Scientist: The target is a RidA family protein from Bacteroidota, possibly a single domain of it, and the binder is a 66-residue minibinder. Here are the two sequences.
Target: MKKIYPESMPTPKGYYSPAIVHNGTVYVSGQLAINEKGEPQIGSIEDEVRQCMKNIETILKASGSSLHHILKVNVFIADISNWPKFNQVFAEIMGEHKPARIVVPCNQLNYGCGIEIDCIAATAE
Starting binder: QREYALTVRFANKDALERLLRELRQHAKRYGSFYYQLTDNPDGTLTVRFVFYDSEFRDIAEDLARQ

The predicted pose of the binder on its target:
């Protein structure tokens, strides 16, 4: 079991690892739209989705994985009316790769963020 | 892009954090890195650092020996 730490991302402040790799599977912690300087990118939901997925990609690359190796995505969205905007940006980022996915409406997320995303991926062969 | 790995064993998290503070300062000049941490059964930590600049890896190795 390995804990994965990309230096280009801020050090976690909570009791979690950015990712765990075990038996060829990557478990990525929930990502908020926090940039490389540790600042929330609160604005449009589209910008938040892009920042969350950029963070996930950074973690996956450090884990020997990629966006194309994502198996399952969990999405927590504070305002379900944003589902169509989320889905459009998510599809643009993922391209032809359609992972298993759930989208859960939730209450307030940290830092006033509108969306939080995690994933499970396979390591590349 | 070429990767240059360095594996170091640390007695505890504090020892790791001391090296990380040094490496983060050098990352401003030499570029980013990532690391993979394994907790050993004896309470020590095995850490594999991955750099994209061989000189950075060599600096990290020297710092780790201190």
């Amino acid at each position: 079991m390995k804990k994965i730490y990309p230096e280009s991302m801020p050090t976690p402040k909570g009791y979690y690892s950015p990712a765990i790799v075990h038996n060829g599977t990557v478990y990525v912690s929930g990502q908020l739209a926090i940039n490389e300087k540790g600042e929330p990118q609160i604005g449009s939901i589209e910008d938040e989705v892009r920042q969350c997925m950029k963070n996930i990609e950074t973690i996956l690359k450090a884990s020997g994985s990629s966006l194309h190796h994502i198996l399952k995505v969990n999405v927590f969205i504070a305002d379900i009316s944003n589902w169509p905007k989320f889905n459009q940006v998510f599809a643009e980022i993922m391209g032809e790769h359609k992972p298993a996915r759930i989208v859960v409406p939730c209450n307030q997320l940290n830092y006033g963020c509108g969306i939080e995303i995690d994933c499970i991926a396979a390591t590349a062969e | 892009q070429r990767e240059y790995a360095l594996t170091v064993r640390f007695a505890n998290k504090d020892a790791l954090e001391r090296l990380l503070r040094e490496l983060r300062q050098h990352a401003k000049r030499y570029g980013s890195f990532y690391y993979q941490l394994t907790d050993n059964p004896d309470g020590t930590l095995t850490v594999r650092f991955v750099f994209y600049d061989s000189e950075f890896r060599d600096i990290a190795e020297d710092l780790a020996r201190q």
How does the starting design sit?

Colleague: Mostly along one edge. The binder's second strand, Tyr34 to Asp39, lines up beside the target strand Lys2 to Pro6. The backbones of Tyr35 and Leu37 hydrogen-bond with those of the target's Tyr5 and Lys3, and both side chains pack there too. Tyr34 packs on the target's Ala62, in a helix. Gln36 packs on Ile4 and its side chain hydrogen-bonds to Ala62's backbone. Asp39 forms a salt bridge with Lys3. Just before the strand, the loop residues Ser32 and Phe33 meet the target's Glu7 and Ser8, and Arg24, on the binder's first helix, hydrogen-bonds to Thr11. Every verdict on binding here rests on a computed interface score, and the structures are modelled too; nothing is measured. Each mutation is made on the running best, and replaces it only if predicted to bind better.

Scientist: Start with Q36V. Gln36 sits mid-strand, packing on the target's Ile4 and hydrogen-bonding to the backbone of Ala62. Which is predicted to bind more tightly, the variant or the running best?

Colleague: The running best does, by prediction, so it stays. The model finds no reliable placement for Val36. A likely reason is that valine can still offer a greasy surface to Ile4, but its side chain cannot hydrogen-bond to Ala62.

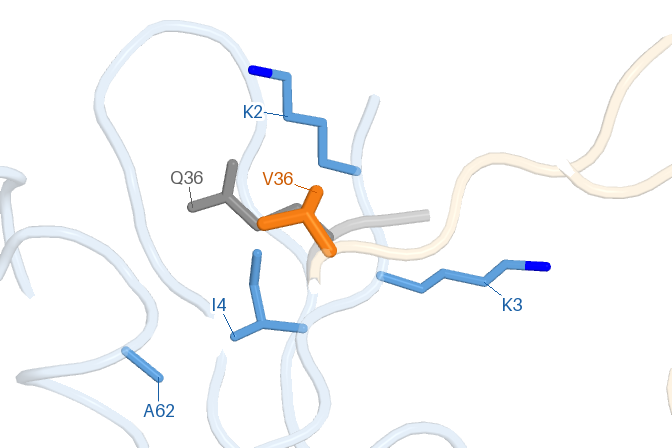
Close-up of Q36V, with the old side chain gray, the new one orange, and the target's Lys2, Lys3, Ile4 and Ala62 blue. The close-ups each come from a single predicted structure, whose polar contacts are dashed; the text follows the consensus of the predictions, so the two can differ.

Scientist: Next is L37W. Leu37 packs on the target's Lys3 and Tyr5, while its backbone pairs with that of Lys3. Which way does the predicted affinity move?

Colleague: Downward, in the prediction, and the mutation is dropped. Trp37 has no pose the model trusts, so its contacts are unknown. Tryptophan is much bulkier than leucine, and it may simply be too large for this spot.

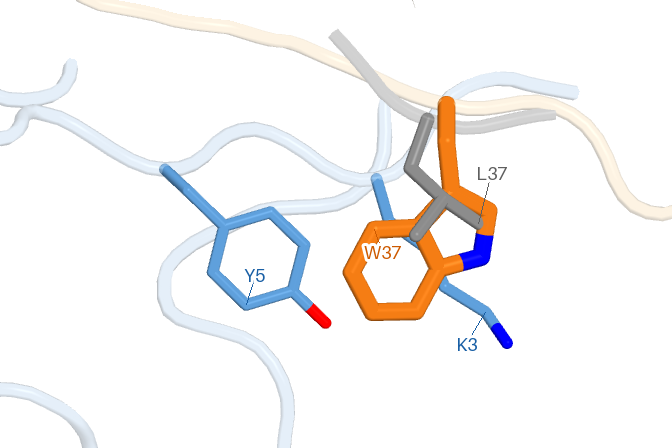
Close-up of L37W, laid onto the earlier design's pose, with the target's Lys3 and Tyr5.

Scientist: Same position, opposite direction in size: L37S. The leucine being replaced has the same packing on Lys3 and Tyr5. Rank the two designs.

Colleague: The running best is predicted to bind more strongly and is kept. Ser37 isn't placed with any certainty either. Serine is small and polar, so it probably gives up most of the greasy surface that leucine lays against the target.

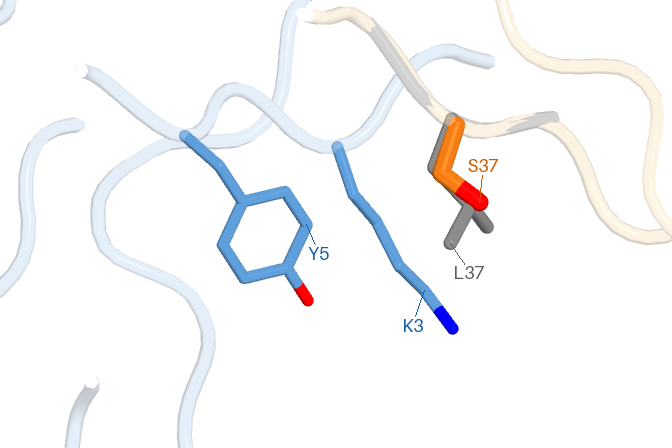
Close-up of L37S, laid onto the earlier design's pose, with the target's Lys3 and Tyr5.

Scientist: Now Y34M, at the start of the strand, where Tyr34 packs on the target's Ala62. What is the effect on predicted binding?

Colleague: Negative, as modelled, so Tyr34 remains. The new methionine has no dependable position. Methionine is greasy but flexible and has no ring, which suggests that a flat aromatic side chain serves better beside Ala62.

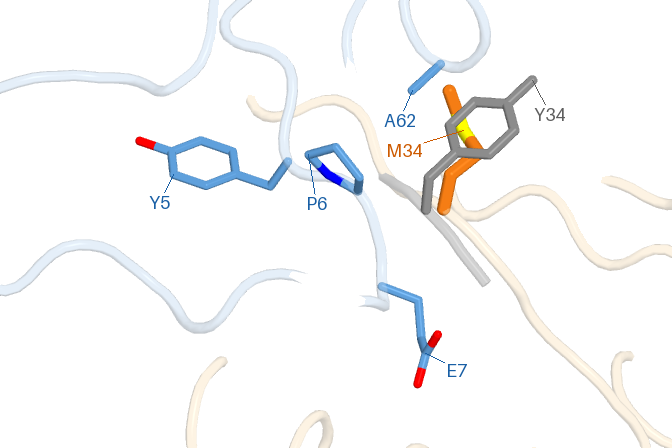
Close-up of Y34M, with the target's Tyr5, Pro6, Glu7 and Ala62.

Scientist: The next design carries two mutations, S32T and Q36K. Ser32 hydrogen-bonds to the target's Glu7 and to the backbone of Ser8; Gln36 has its contacts with Ile4 and Ala62. How does the pair compare with the running best?

Colleague: It probably underperforms, according to the prediction, and neither mutation is carried forward. Neither new side chain is confidently placed. Lysine swaps glutamine's neutral amide for a positive charge, which may suit Ile4 and Ala62 poorly, but the pair can't tell us which mutation does the harm.

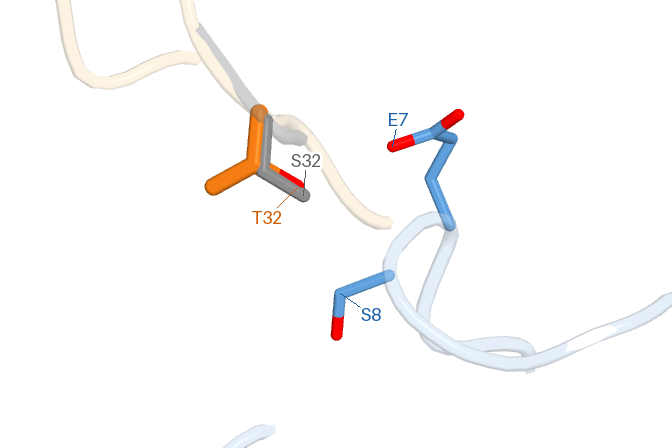
Close-up of S32T, laid onto the earlier design's pose, with the target's Glu7 and Ser8.

Scientist: Back to position 34 with Y34W, which trades one aromatic for a larger one. Tyr34 still packs on Ala62. Does predicted binding survive intact?

Colleague: No, it weakens by a large margin in the prediction, and the tyrosine stays. The model can't settle Trp34. Being aromatic is evidently not enough here; the extra bulk of tryptophan is the likely problem.

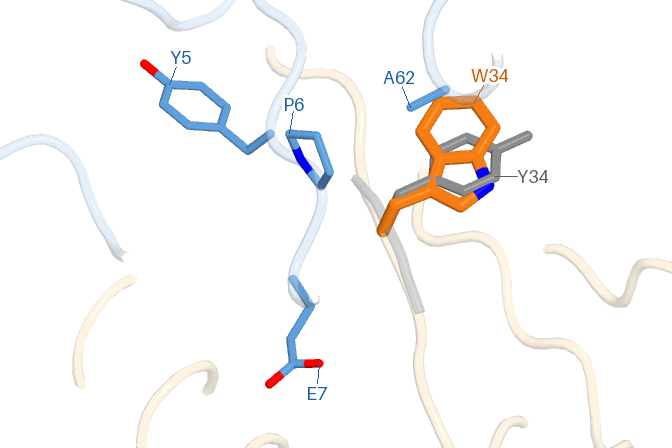
Close-up of Y34W, laid onto the earlier design's pose, with the target's Tyr5, Pro6, Glu7 and Ala62.

Scientist: Another pair: A27I and D39P. Ala27, on the first helix, makes only slight contact with the target's Glu7, while Asp39, at the far end of the strand, has its salt bridge with Lys3. Which design is predicted to bind more tightly?

Colleague: The running best, by a wide margin in the prediction, so it holds its place. The poses of Ile27 and Pro39 are both uncertain. Proline has no charge with which to answer Lys3, which could account for much of the loss, though A27I may contribute.

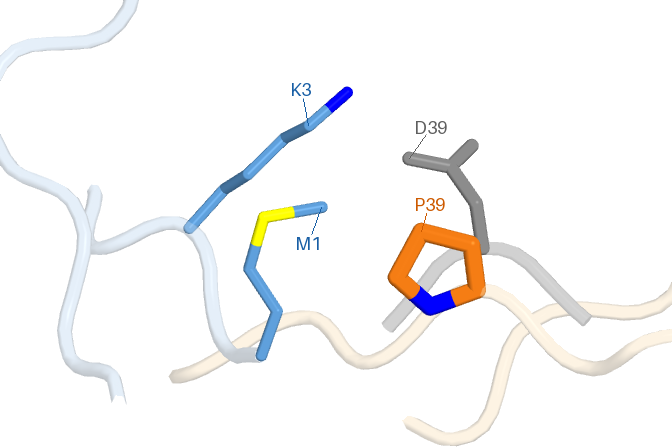
Close-up of D39P, with the target's Met1 and Lys3.

Scientist: The same two positions again, now as A27Y and D39N. The old residues are the same: Ala27 lightly touching Glu7, and Asp39 bridged to Lys3. Which direction does the predicted affinity take?

Colleague: Downward again, as computed, and the pair is set aside. Neither Tyr27 nor Asn39 gets a trustworthy pose. Asparagine is close to aspartate in size but neutral, so a lost salt bridge is a fair guess. The share owed to A27Y stays unknown.

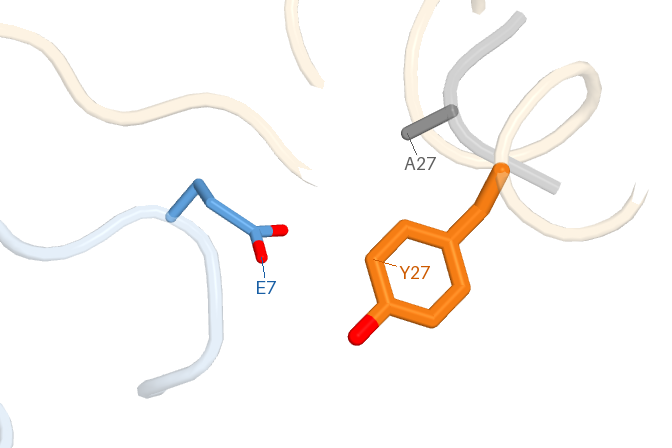
Close-up of A27Y, with the target's Glu7.

Scientist: Then L37Y, on its own. Leu37 packs on Lys3 and Tyr5. Does the variant or the running best rank higher?

Colleague: The running best, which is predicted to bind more strongly and so remains. Tyr37 has no firm placement. Like tryptophan, tyrosine is a bigger, ringed side chain, and the site seems to favor something more compact.

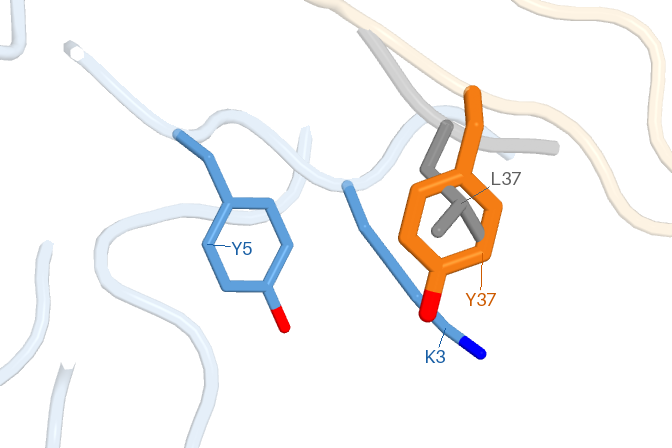
Close-up of L37Y, with the target's Lys3 and Tyr5.

Scientist: Now L37Y together with F33N. Phe33, in the loop, packs on the target's Glu7 and pairs with it backbone to backbone; Leu37 has its usual contacts. What is the effect on predicted binding?

Colleague: Negative, in the model's estimate, so both are dropped. The prediction commits to no pose for Asn33 or Tyr37. L37Y already lowers predicted binding alone, so this design can't show whether asparagine at position 33 does any harm.

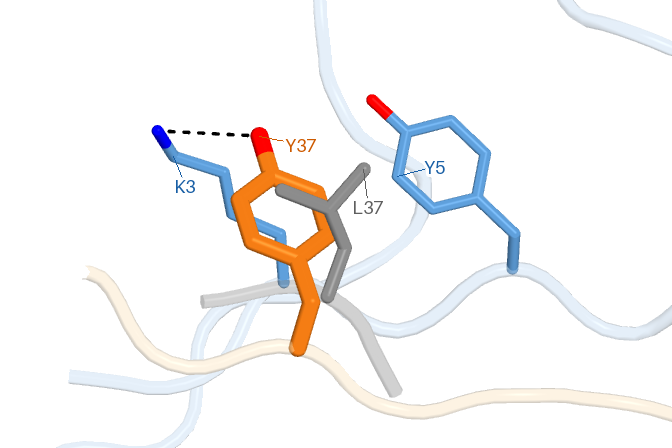
Close-up of L37Y in the design that also carries F33N, with the target's Lys3 and Tyr5.

Scientist: Next, A5P with S32T. Ala5, on the binder's first strand, has no steady contact with the target. Ser32 hydrogen-bonds to Glu7 and to the backbone of Ser8. How does this pair measure up?

Colleague: It probably outperforms the reference, and by a large margin in the prediction, so it becomes the running best. Thr32 keeps the hydrogen bond to Ser8's backbone and now packs on Ser8, while Arg24 gains a salt bridge with Glu7. Threonine keeps serine's hydroxyl and adds a methyl group, which may explain the packing. Pro5 still touches nothing steadily, and the gain can't be divided between the two mutations.

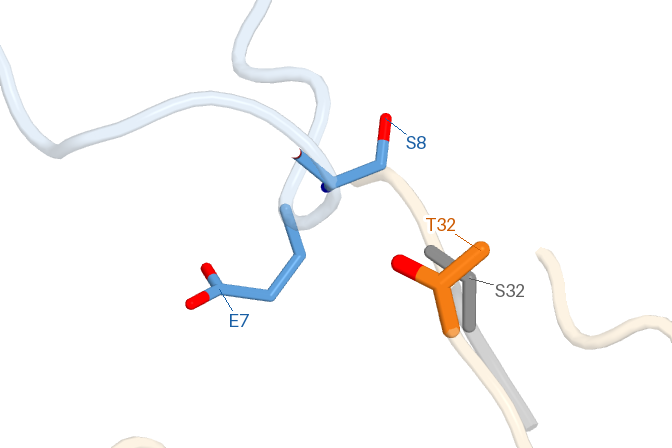
Close-up of S32T, with the target's Glu7 and Ser8.

Scientist: On that new background, D39E. Asp39 has its salt bridge with Lys3, and glutamate carries the same charge. Does predicted binding come through intact?

Colleague: No, it is predicted to weaken greatly, and aspartate stays. Glu39 can't be placed with confidence. With the charge unchanged, the difference is one extra carbon in the side chain, so length probably matters here as well as charge.

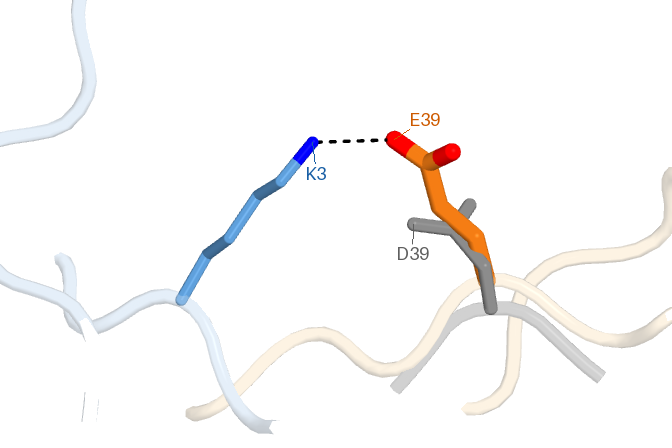
Close-up of D39E, with the target's Lys3.

Scientist: Then Q36N and L37D together. Gln36 packs on Ile4 and hydrogen-bonds to Ala62's backbone; Leu37 now packs on Lys3 alone, with its backbone pairing intact. Which design is expected to bind more tightly?

Colleague: The running best, very clearly in the prediction, so it stands. Both new residues lack a believable pose. Asparagine is shorter than glutamine and may not reach as far, and aspartate puts a charge where a greasy side chain sat. Either could be responsible.

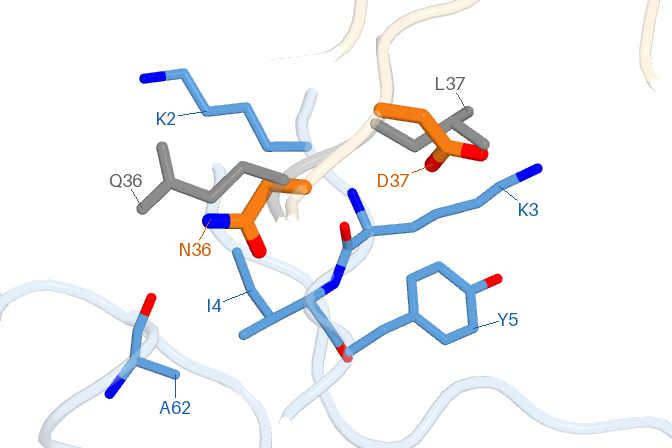
Close-up of Q36N and L37D, laid onto the earlier design's pose, with the target's Lys2, Lys3, Ile4, Tyr5 and Ala62.

Scientist: Now a single mutation, Y35R. Tyr35 packs on the target's Tyr5 and pairs with its backbone. Where does the predicted affinity go?

Colleague: Upward, by prediction, and Arg35 joins the running best. It keeps the backbone pairing and the packing on Tyr5, and adds a salt bridge with Glu7. The positive charge finding a negative partner is the likely reason.

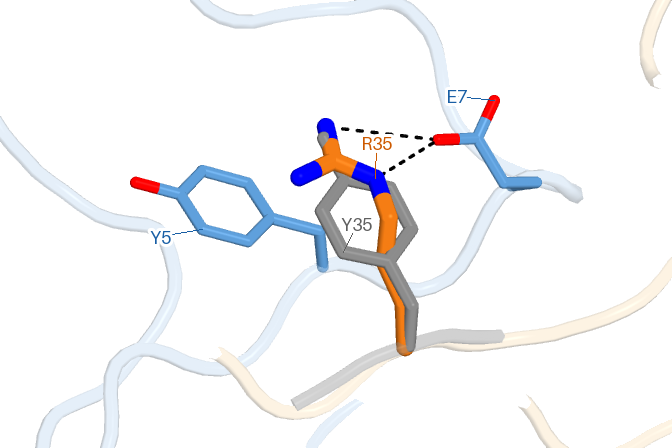
Close-up of Y35R, with the target's Tyr5 and Glu7.

Scientist: The same position changes again in R35W, paired with T38F. Arg35 has the contacts you just described, and Thr38 only grazes the target's Met1 and Lys2. How do the two designs rank?

Colleague: The running best is predicted to bind far more strongly, so Arg35 and Thr38 stay. The model is unsure where either new ring goes. Tryptophan can't form a salt bridge with Glu7, which probably costs something, but T38F may share the blame.

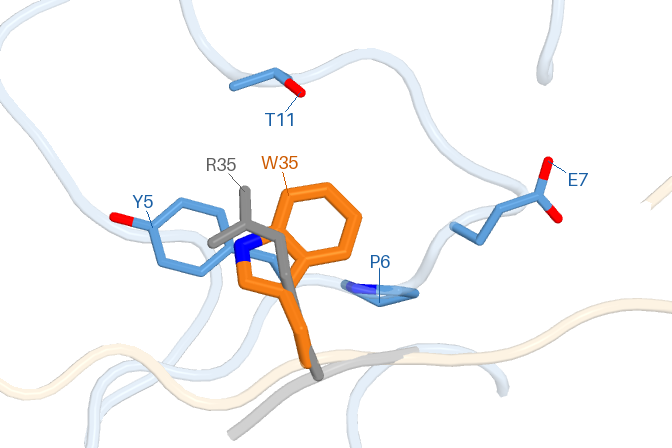
Close-up of R35W, with the target's Tyr5, Pro6, Glu7 and Thr11.

Scientist: Something away from the interface: R65A, on the second helix, where Arg65 has no steady contact with the target. What is the effect on predicted binding?

Colleague: Neutral, as far as the model can tell, so the running best doesn't change. Ala65 has no steady contact either, which fits a position that plays no direct part in the interface.

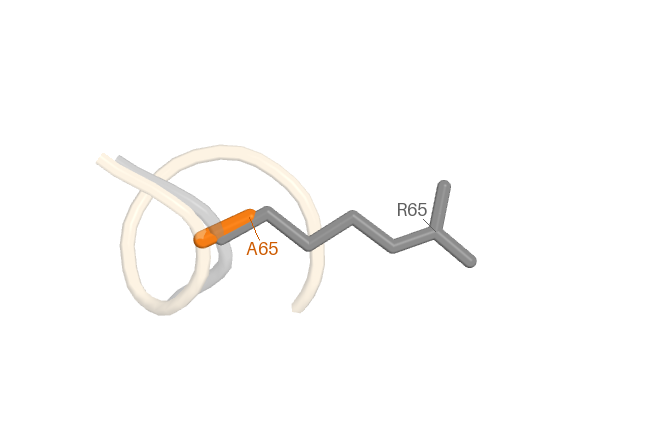
Close-up of R65A, with no target residue near enough to be drawn.

Scientist: Next, Y34F with L37M. Tyr34 now packs on both Pro6 and Ala62, and Leu37 packs on Lys3 with its backbone paired. How does the double variant compare?

Colleague: It probably matches the reference, on the prediction, and isn't carried forward. Phe34 still packs on Ala62 but no longer on Pro6. Met37 keeps the backbone pairing and packs on Tyr5 instead of Lys3. Both replacements preserve the greasy character of the originals, which may be why little changes, though opposing effects could also cancel.

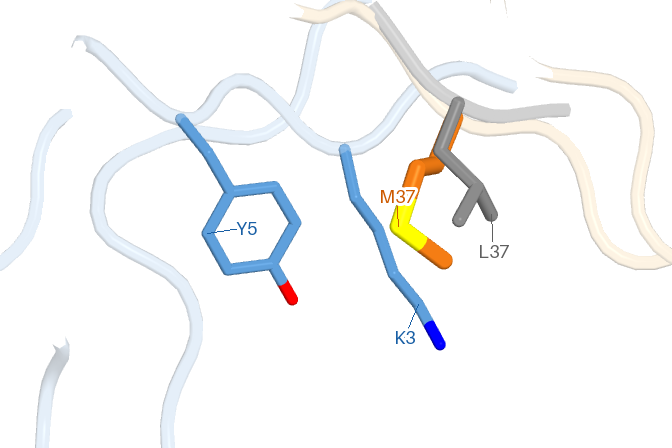
Close-up of L37M, with the target's Lys3 and Tyr5.

Scientist: And L37F, alone. Leu37 has the same packing on Lys3 and the same backbone pairing. Does predicted binding hold up?

Colleague: No, it is predicted to drop sharply, and leucine stays. Yet Phe37 is placed, and it keeps both the packing on Lys3 and the backbone pairing, so the contacts don't explain the loss. The ring's shape may fit poorly, but that is only a guess.

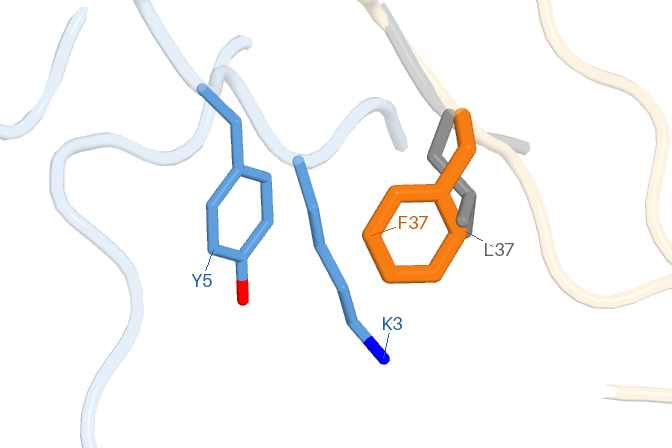
Close-up of L37F, with the target's Lys3 and Tyr5.

Scientist: So where does that leave the best design?

Colleague: With three mutations, A5P, S32T and Y35R, and a predicted affinity far above that of the starting design.
Final binder: QREYPLTVRFANKDALERLLRELRQHAKRYGTFYRQLTDNPDGTLTVRFVFYDSEFRDIAEDLARQ

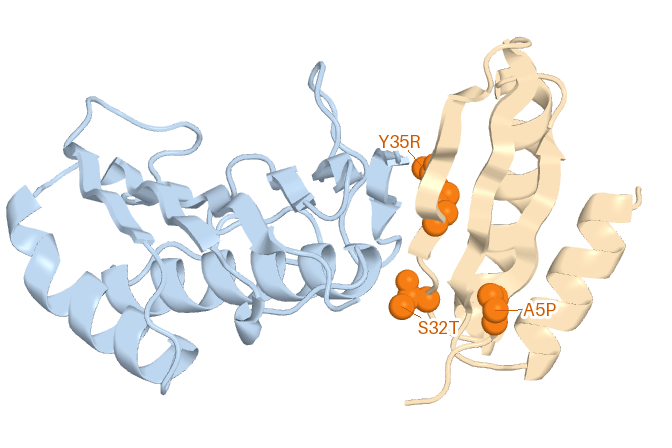
The whole final complex, with the target pale blue, the binder pale orange, and the side chains that differ from the start shown as orange spheres.

Scientist: What does this target want from a binder, then?

Colleague: The predictions favor a strand laid along Lys2 to Pro6 of the target, with a different kind of side chain at each step. Position 37 favors a compact, flexible greasy residue. Leucine does best; methionine looks tolerable, though it is only seen alongside Y34F. Serine and the aromatic rings all lower predicted binding, and aspartate does badly in a pair. Position 34 favors a single-ring aromatic: tyrosine, perhaps phenylalanine, but neither methionine nor the larger tryptophan.

Scientist: And the polar positions?

Colleague: Position 36 favors glutamine, which combines packing on Ile4 with a hydrogen bond to Ala62. Valine loses out alone, while lysine and asparagine are seen only in losing pairs. Position 39 favors aspartate opposite Lys3; the longer glutamate fares much worse, and neutral replacements also fall short, though always beside a change at Ala27. At position 35, arginine is favored because it can reach Glu7 and still pack on Tyr5.

Scientist: What about the loop and the first helix?

Colleague: Threonine at position 32 looks promising beside Ser8, but its gain arrives with A5P, and it also appears in a losing pair with Q36K, so some doubt remains. Arg24 is worth keeping for its salt bridge with Glu7, though no mutation tests it. Phe33 and Ala27 change only in company, so they are best left alone until tested singly. In short, the predictions favor matching the target's charges at Lys3 and Glu7, keeping greasy side chains moderate in size, and avoiding bulk or misplaced charge along the strand.